Researcher: The target is toxin YoeB from Clostridia: MKLEYENPSVEKHFNDFNLMNRKIGKDLTRTTKKRHDQLKAAVNFSIYLSTGLGKPHPLYGNLKGCYWISITGNVRLVVEPDAENLDPASLKKCDSVIIKGVMDYHGQKHEWLIP

The starting nanobody, numbered sequentially along its chain, is: QVQLVESGGGSVQAGGSLRLSCAASGNTFSLYAMGWFRQAPGKEREGVAALSTKSGKTYYADSVKGRFTVSLDNAKNTVYLQMNSLKPEDTALYYCAAGETLSRIRLLAPGNFDYWGQGTQVTVSA

Predicted structure:
Amino acid sequence: MKLEYENPSVEKHFNDFNLMNRKIGKDLTRTTKKRHDQLKAAVNFSIYLSTGLGKPHPLYGNLKGCYWISITGNVRLVVEPDAENLDPASLKKCDSVIIKGVMDYHGQKHEWLIP
Amino acid sequence: QVQLVESGGGSVQAGGSLRLSCAASGNTFSLYAMGWFRQAPGKEREGVAALSTKSGKTYYADSVKGRFTVSLDNAKNTVYLQMNSLKPEDTALYYCAAGETLSRIRLLAPGNFDYWGQGTQVTVSA
């Protein structure tokens, strides 16, 4: 799929993995890069979901329309499929995704590690 | 800061065409979305068209699909709106808008845009 980035800070880190390493560490960066490459390789978002890679899960509330994709037990890659809605038919047509960032989901707290 | 200056508004008969321009200046490297909104008297501001400045992907309100085209000249930091087959219902004050995020750009929501021009009037007579 075509990958876009929500803002300059997100794009900067995904275009410079040395910068990402300094911000979140080598282990998180390696898995984040793997998820990024897996999304890039999938022809549409429905195909990515069918792989089960990173146990993709829809989000609700203020992140409605987004998915999280596991990096570690507590750290997630957050993505917005560029689709009308999250119905199966729409996701089969979804050929692009917006990378929103990397989040540390700990209990009831959400912390953006990237941006 | 970013400044947006619209031009190209005017009066035209139904079925006519106009081309709006919006020149962006200032810290334009932070802009990820650009687009056009309009407001008719007594109505809320509504999204018309937008694009990603990074991919060039375009988004249109259903009411303008097939008639309007949004485009970007990156070298000039200028977004255009080509308006064809104009209808009296297209009469409005047209605003250029720019945003620092792509988040939910498909919705064409005013709240996703950080910078606004002063608007240019488009009047379409029957």
């Amino acid at each position: 799929m075509k990958l876009e980035y929500e803002n300059p800070s997100v794009e900067k880190h995904f275009n410079d993995f040395n910068l990402m390493n300094r911000k979140i560490g080598k282990d998180l960066t390696r898995t984040t890069k793997k998820r990024h490459d897996q999304l890039k390789a999938a022809v549409n978002f429905s195909i990515y979901l069918s792989t089960g890679l990173g146990k993709p899960h829809p989000l609700y509330g203020n992140l409605k329309g987004c998915y999280w994709i596991s990096i570690t037990g507590n750290v997630r890659l957050v993505v917005e499929p560029d689709a009308e809605n999250l119905d199966p038919a729409s996701l089969k047509k979804c050929d692009s995704v917006i990378i929103k960032g990397v989040m540390d989901y700990h209990g009831q707290k959400h912390e953006w590690l990237i941006p | 800061q970013v400044q947006l200056v619209e031009s190209g508004g005017g009066s035209v008969q139904a079925g006519g065409s106009l081309r709006l321009s919006c020149a962006a200046s200032g810290n334009t490297f932070s802009l990820y979305a650009m687009g056009w909104f309009r407001q008719a008297p007594g109505k809320e501001r509504e999204g018309v068209a937008a694009l990603s400045t990074k991919s060039g992907k375009t988004y249109y309100a259903d009411s303008v699909k097939g008639r309007f085209t949004v485009s970007l000249d990156n070298a000039k930091n200028t977004v255009y709106l080509q308006m064809n087959s104009l209808k009296p219902e297209d009469t409005a004050l047209y605003y250029c808008a720019a945003g620092e995020t792509l988040s939910r750009i498909r919705l064409l929501a005013p709240g996703n845009f950080d910078y606004w021009g002063q608007g240019t009037q488009v009047t379409v007579s029957a």

Modeller: All structures and effects of substitutions here are inferred from computed predictions, not measured.

Researcher: The first round is S52D/T101L. Binder S52 hydrogen-bonds to target E4, and binder T101 to the backbone of target E6. What happens?

Modeller: The modelled interface deteriorates sharply, and no reliable pose emerges. Aspartate may repel target E4, but either substitution could be responsible.

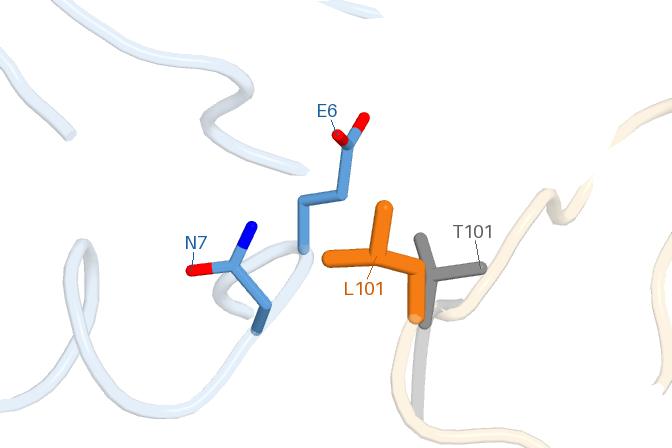
T101L laid onto the earlier pose near target E6 and N7, with the old side chain gray, the new one orange and target residues blue. Here and below, any dashes link polar atoms that lie close in one sampled model; only those that persist from model to model count as bonds in the text.

Researcher: What about K54G, in CDR2? The lysine only grazes target E4 and E11.

Modeller: There is a large deterioration, with no dependable placement of the binder. Positive charge near those glutamates may matter even without close contact, or glycine may loosen the loop.

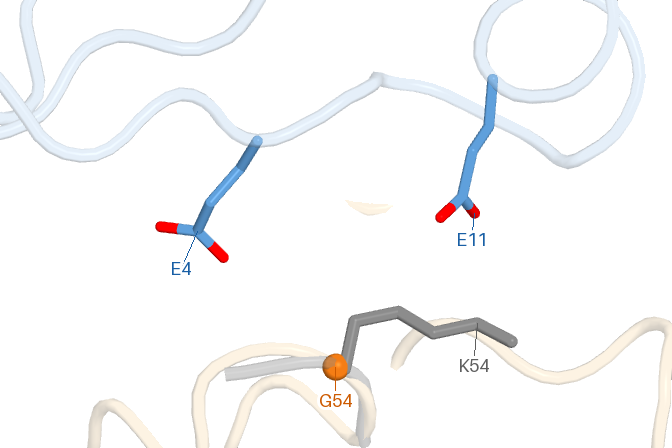
K54G near target E4 and E11.

Researcher: S52H/K57R replaces the serine bonded to target E4 and a lysine that salt-bridges target D82 and hydrogen-bonds to S96.

Modeller: The modelled interface deteriorates badly, leaving the pose uncertain. Histidine may crowd the serine's space, though the arginine could also contribute.

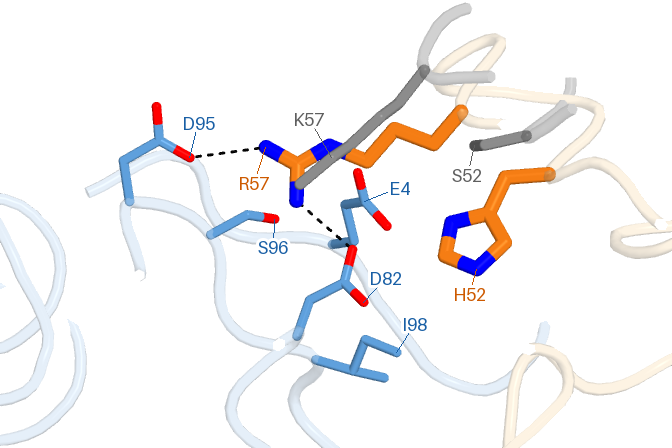
S52H/K57R near target E4, D82, D95 and S96.

Researcher: And Y32A/R106G? The CDR1 tyrosine lies along target Y5 through P8 and hydrogen-bonds to E11. The CDR3 arginine salt-bridges target D82 and touches A83.

Modeller: The deterioration is severe, and no convincing complex appears. Shrinking both residues probably sacrifices packing and charge pairing, in unknown proportions.

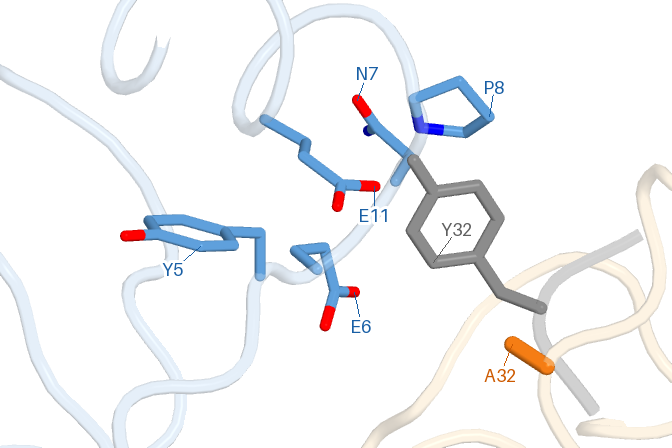
Y32A near target Y5 through P8 and E11.

Researcher: Next is S30Q/Y59E. Binder S30 brushes target P8, while binder Y59 rests against target D82 and hydrogen-bonds to it.

Modeller: The modelled interface deteriorates greatly, without a trustworthy pose. Glutamate beside target D82 plausibly causes repulsion, although its effect is not isolated.

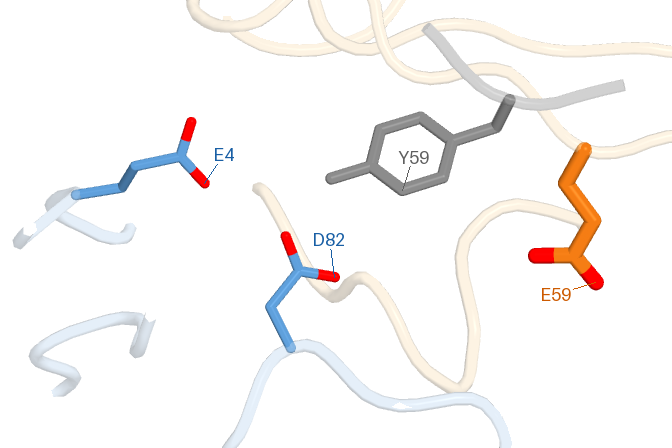
Y59E near target E4 and D82.

Researcher: S30D/Y59R changes those same neighbours of target P8 and D82. How does it fare?

Modeller: The modelled interface improves, and this replaces the starting sequence as the working design. Binder D30 settles against target P8, while binder R59 gives up target D82 and just reaches E84. Binder K57 and K65 gain salt bridges to target D95 and E84 respectively, while binder S103 and R106 lose hydrogen bonds. The new packing and charge pairs may outweigh the losses, but neither substitution can be credited alone.

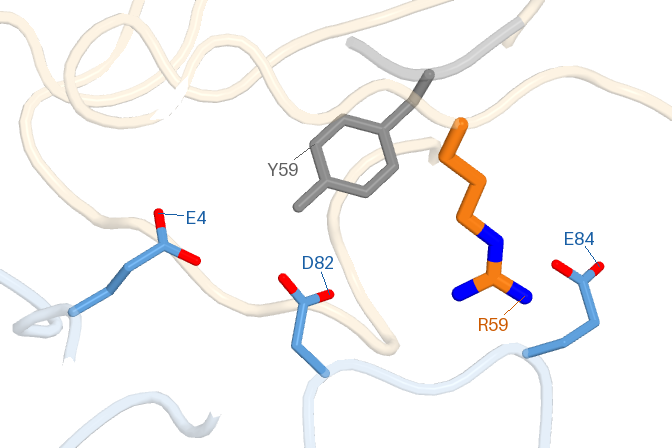
Y59R near target E4, D82 and E84.

Researcher: Then K57R/R59Y? The lysine touches target D82 and pairs with D95; the arginine skims target E84.

Modeller: The modelled interface deteriorates. Binder R57 salt-bridges both aspartates and binder Y59 regains target D82, but binder R104 loses its packing there and on target E80, along with its D82 salt bridge. These side chains may compete for one carboxylate.

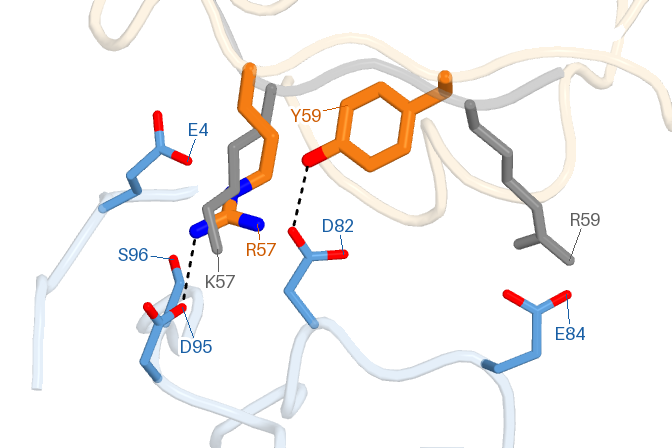
K57R/R59Y near target D82, E84 and D95.

Researcher: What does E100P do? This CDR3 glutamate makes only glancing contact with target E6, N7 and P8.

Modeller: It brings a steep deterioration and no credible pose. Such light contacts do not explain that; proline may restrict the loop's backbone.

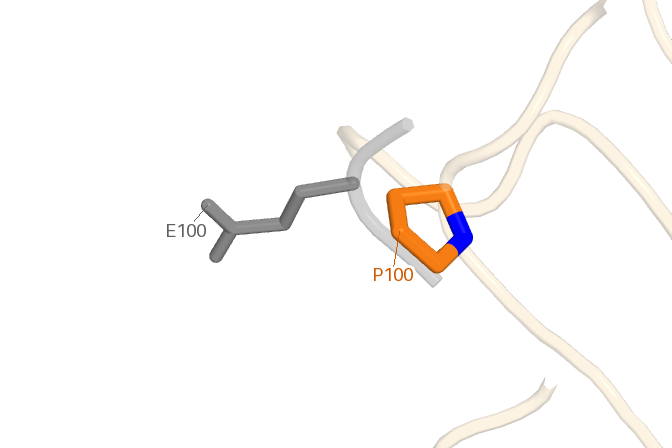
E100P, with no target residue close enough to draw.

Researcher: Y32S removes the ring lying along target Y5 through P8, and its hydrogen bond to E11.

Modeller: The modelled interface deteriorates. Serine holds no consistent target contact, and binder S55 loses its hydrogen bond to target E4. Serine is probably too short to cover this stretch.

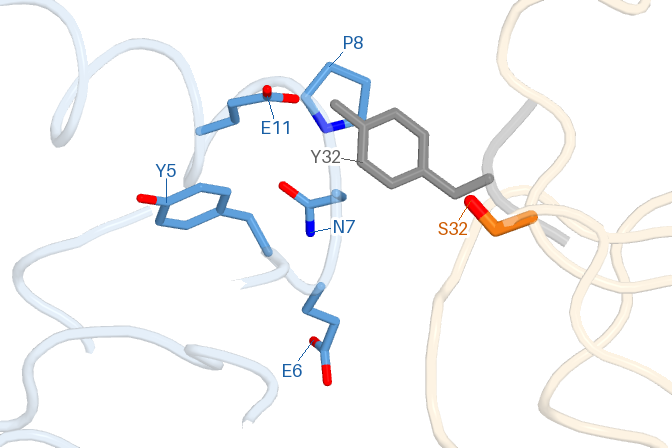
Y32S near target Y5 through P8 and E11.

Researcher: How about I105M, in CDR3? Isoleucine leans on target K64, and its backbone hydrogen-bonds to target E80.

Modeller: The modelled interface improves, so M105 joins the working design. The backbone bond stays, while packing against target K64 disappears. The contacts do not explain the gain, though an unbranched side chain might fit the loop more easily.

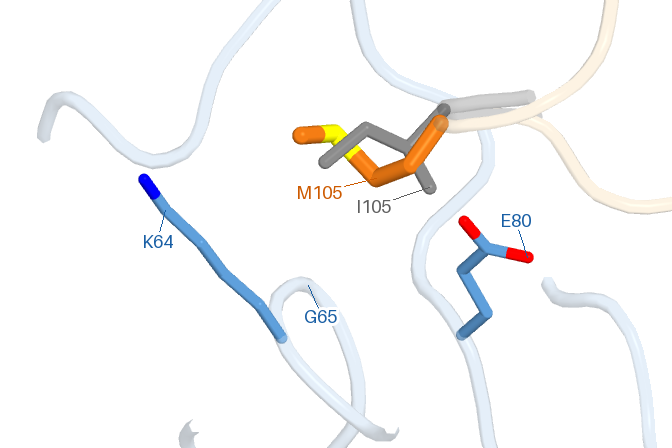
I105M near target K64, G65 and E80.

Researcher: With M105 in place, the round is E100P. The glutamate still grazes target E6 through P8.

Modeller: Again the modelled interface deteriorates sharply, with the binder's placement unresolved. Proline's rigidity may not suit the loop in this sequence.

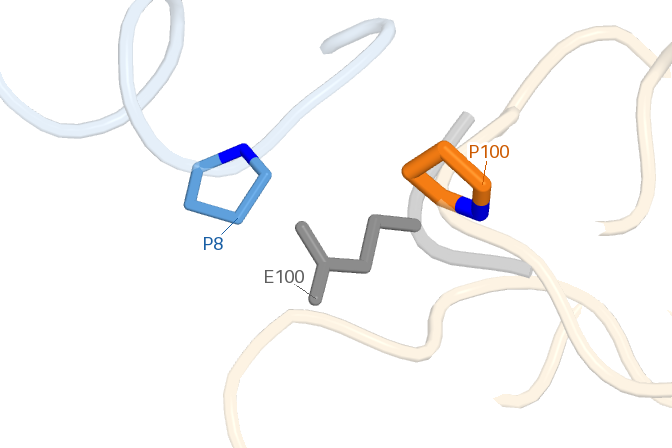
E100P laid onto the earlier pose near target P8.

Researcher: Y32M/K54R replaces the tyrosine contacting target Y5 through P8 and E11, and the lysine brushing target K2, E4 and E11. The result?

Modeller: An improvement in the modelled interface, and both are carried forward. Binder M32 keeps contact with target N7 and P8, while binder R54 packs against target E11 and salt-bridges it. Arginine's reach may let it take over that glutamate from the tyrosine, though the contributions are not separated.

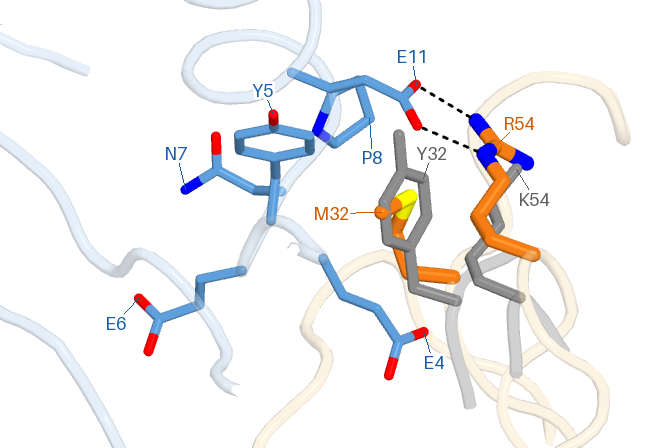
Y32M/K54R near target N7, P8 and E11.

Researcher: And S55D/M105E? Binder S55 touches and hydrogen-bonds to target E4; the methionine's backbone bonds to target E80.

Modeller: The modelled interface deteriorates heavily, and the pose becomes unreliable. Each substitution puts an acid near a target glutamate, so repulsion is plausible at either site.

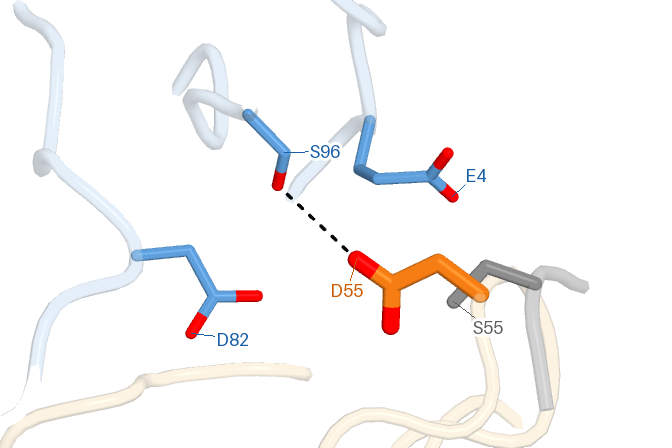
S55D near target E4, D82 and S96.

Researcher: Now R59Y alone, where the arginine has no persistent target contact.

Modeller: The modelled interface improves, and Y59 returns to the working design. It packs against and hydrogen-bonds to target D82. Binder K65 also pairs with target E84, and binder R104 touches target A83. Tyrosine seems better placed than arginine here, which suggests that S30D drove the earlier gain and K57R the earlier loss, although the surrounding sequence differs.

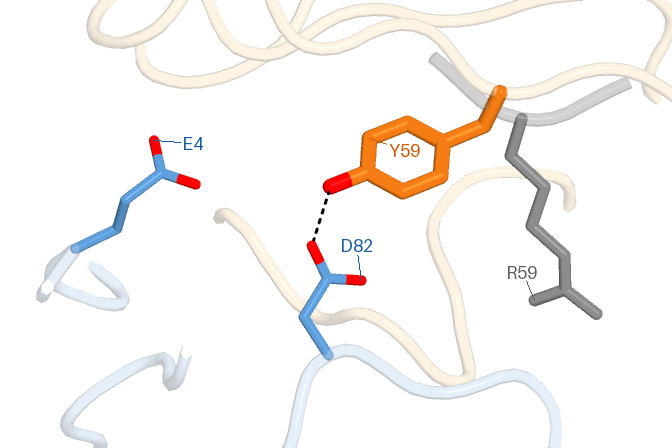
R59Y near target E4 and D82.

Researcher: What does E100P do in this working design? The glutamate still just skims target E6 through P8.

Modeller: The modelled interface is essentially unchanged, and E100 stays. Proline makes the same faint contacts, and binder R106 no longer sits near the like charge of target K100. Its cost apparently depends on the rest of the binder, for reasons the contacts leave unclear.

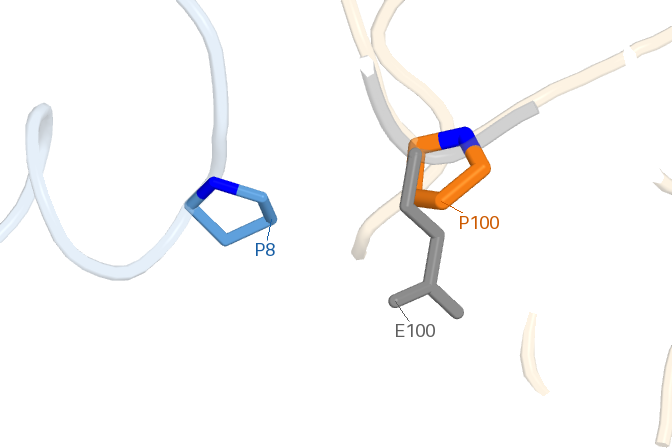
E100P near target P8.

Researcher: R54H changes the arginine that packs against and salt-bridges target E11.

Modeller: The modelled interface deteriorates severely. Histidine hardly reaches target E11, though binder M105 gains contact with target G65. Being shorter and mostly neutral, histidine probably cannot sustain the charge pair, consistent with the glycine result.

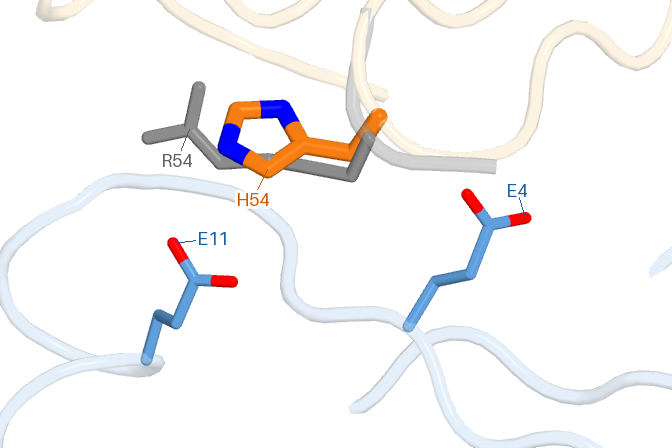
R54H near target E4 and E11.

Researcher: What about S52Y/Y59R? The serine hydrogen-bonds to target E4, and the tyrosine rests on and bonds to target D82.

Modeller: A large deterioration follows. Binder Y52 touches both acids and hydrogen-bonds to target D82, which binder R59 salt-bridges, while binder K65 loses target E84. The added bulk may crowd this patch despite the new contacts, but the cause is not isolated.

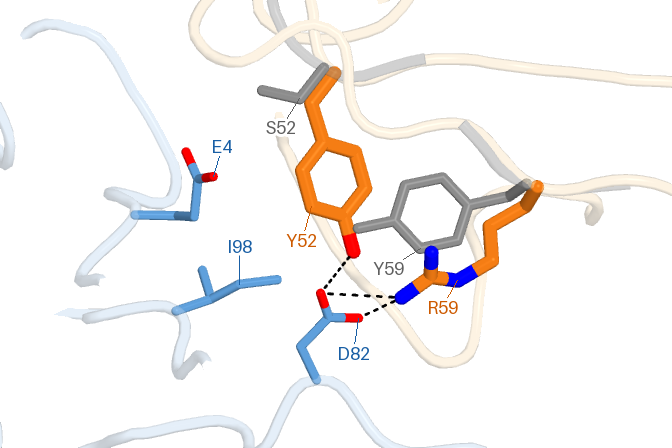
S52Y/Y59R near target E4, D82 and I98.

Researcher: And T101Y/R106E? The threonine sits against target E6, and the arginine lies near the similarly charged target K100.

Modeller: The modelled interface deteriorates greatly. Binder Y101 still touches target E6, while binder E106 finds no stable partner. The ring may fit poorly, or charge reversal may be costly near a mostly acidic surface.

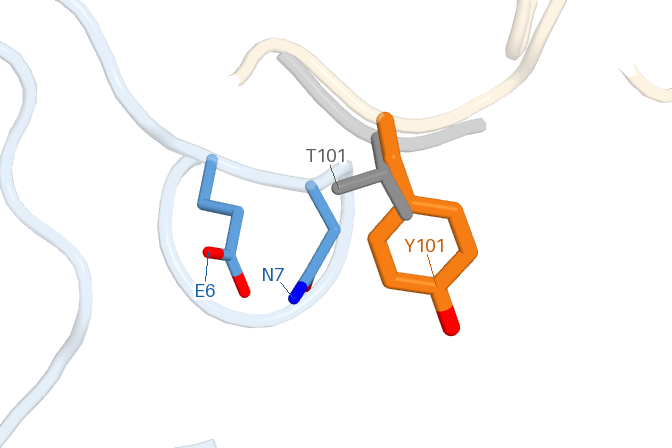
T101Y near target E6 and N7.

Researcher: Which design is best overall?

Modeller: The one carrying S30D/Y32M/K54R/I105M, whose modelled interface is confidently predicted and much improved over the start: QVQLVESGGGSVQAGGSLRLSCAASGNTFDLMAMGWFRQAPGKEREGVAALSTRSGKTYYADSVKGRFTVSLDNAKNTVYLQMNSLKPEDTALYYCAAGETLSRMRLLAPGNFDYWGQGTQVTVSA

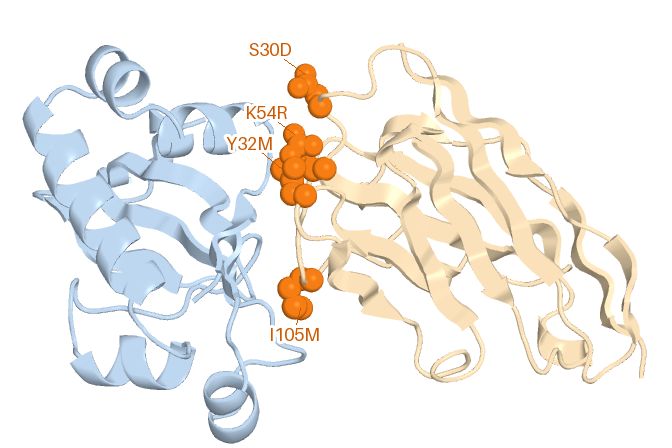
The final complex, with the target pale blue, the binder pale orange and side chains that differ from the start as orange spheres.

Researcher: What does this target want from a binder?

Modeller: The predictions favor positive charges and hydrogen-bond donors placed precisely against its acids. Binder position 54 suits a long cation, with arginine reaching target E11. Small serines at binder 52 and 55 bond to target E4. Binder K57, Y59 and R104 surround target D82, and framework K65 pairs with target E84.

For packing, they favor a sizeable side chain at binder 32, methionine or tyrosine, over target N7 and P8, with binder D30 alongside. In CDR3, L102 covers target E4, E6 and I98 and bonds backbone to backbone with E6, though no round varies it. The backbones of binder R104 and M105 hold target E80, with methionine preferred to isoleucine.

The predictions disfavor glycine or histidine at binder 54 and very small residues at 32, and proline at 100 is neutral at best. Paired substitutions warn, less conclusively, against bulk at binder 52, arginine at 57, larger residues at 101, and acids at 52, 55, 59, 105 or 106. Positive charge alone is not enough: at binder 59, neutral tyrosine is predicted to serve better than arginine.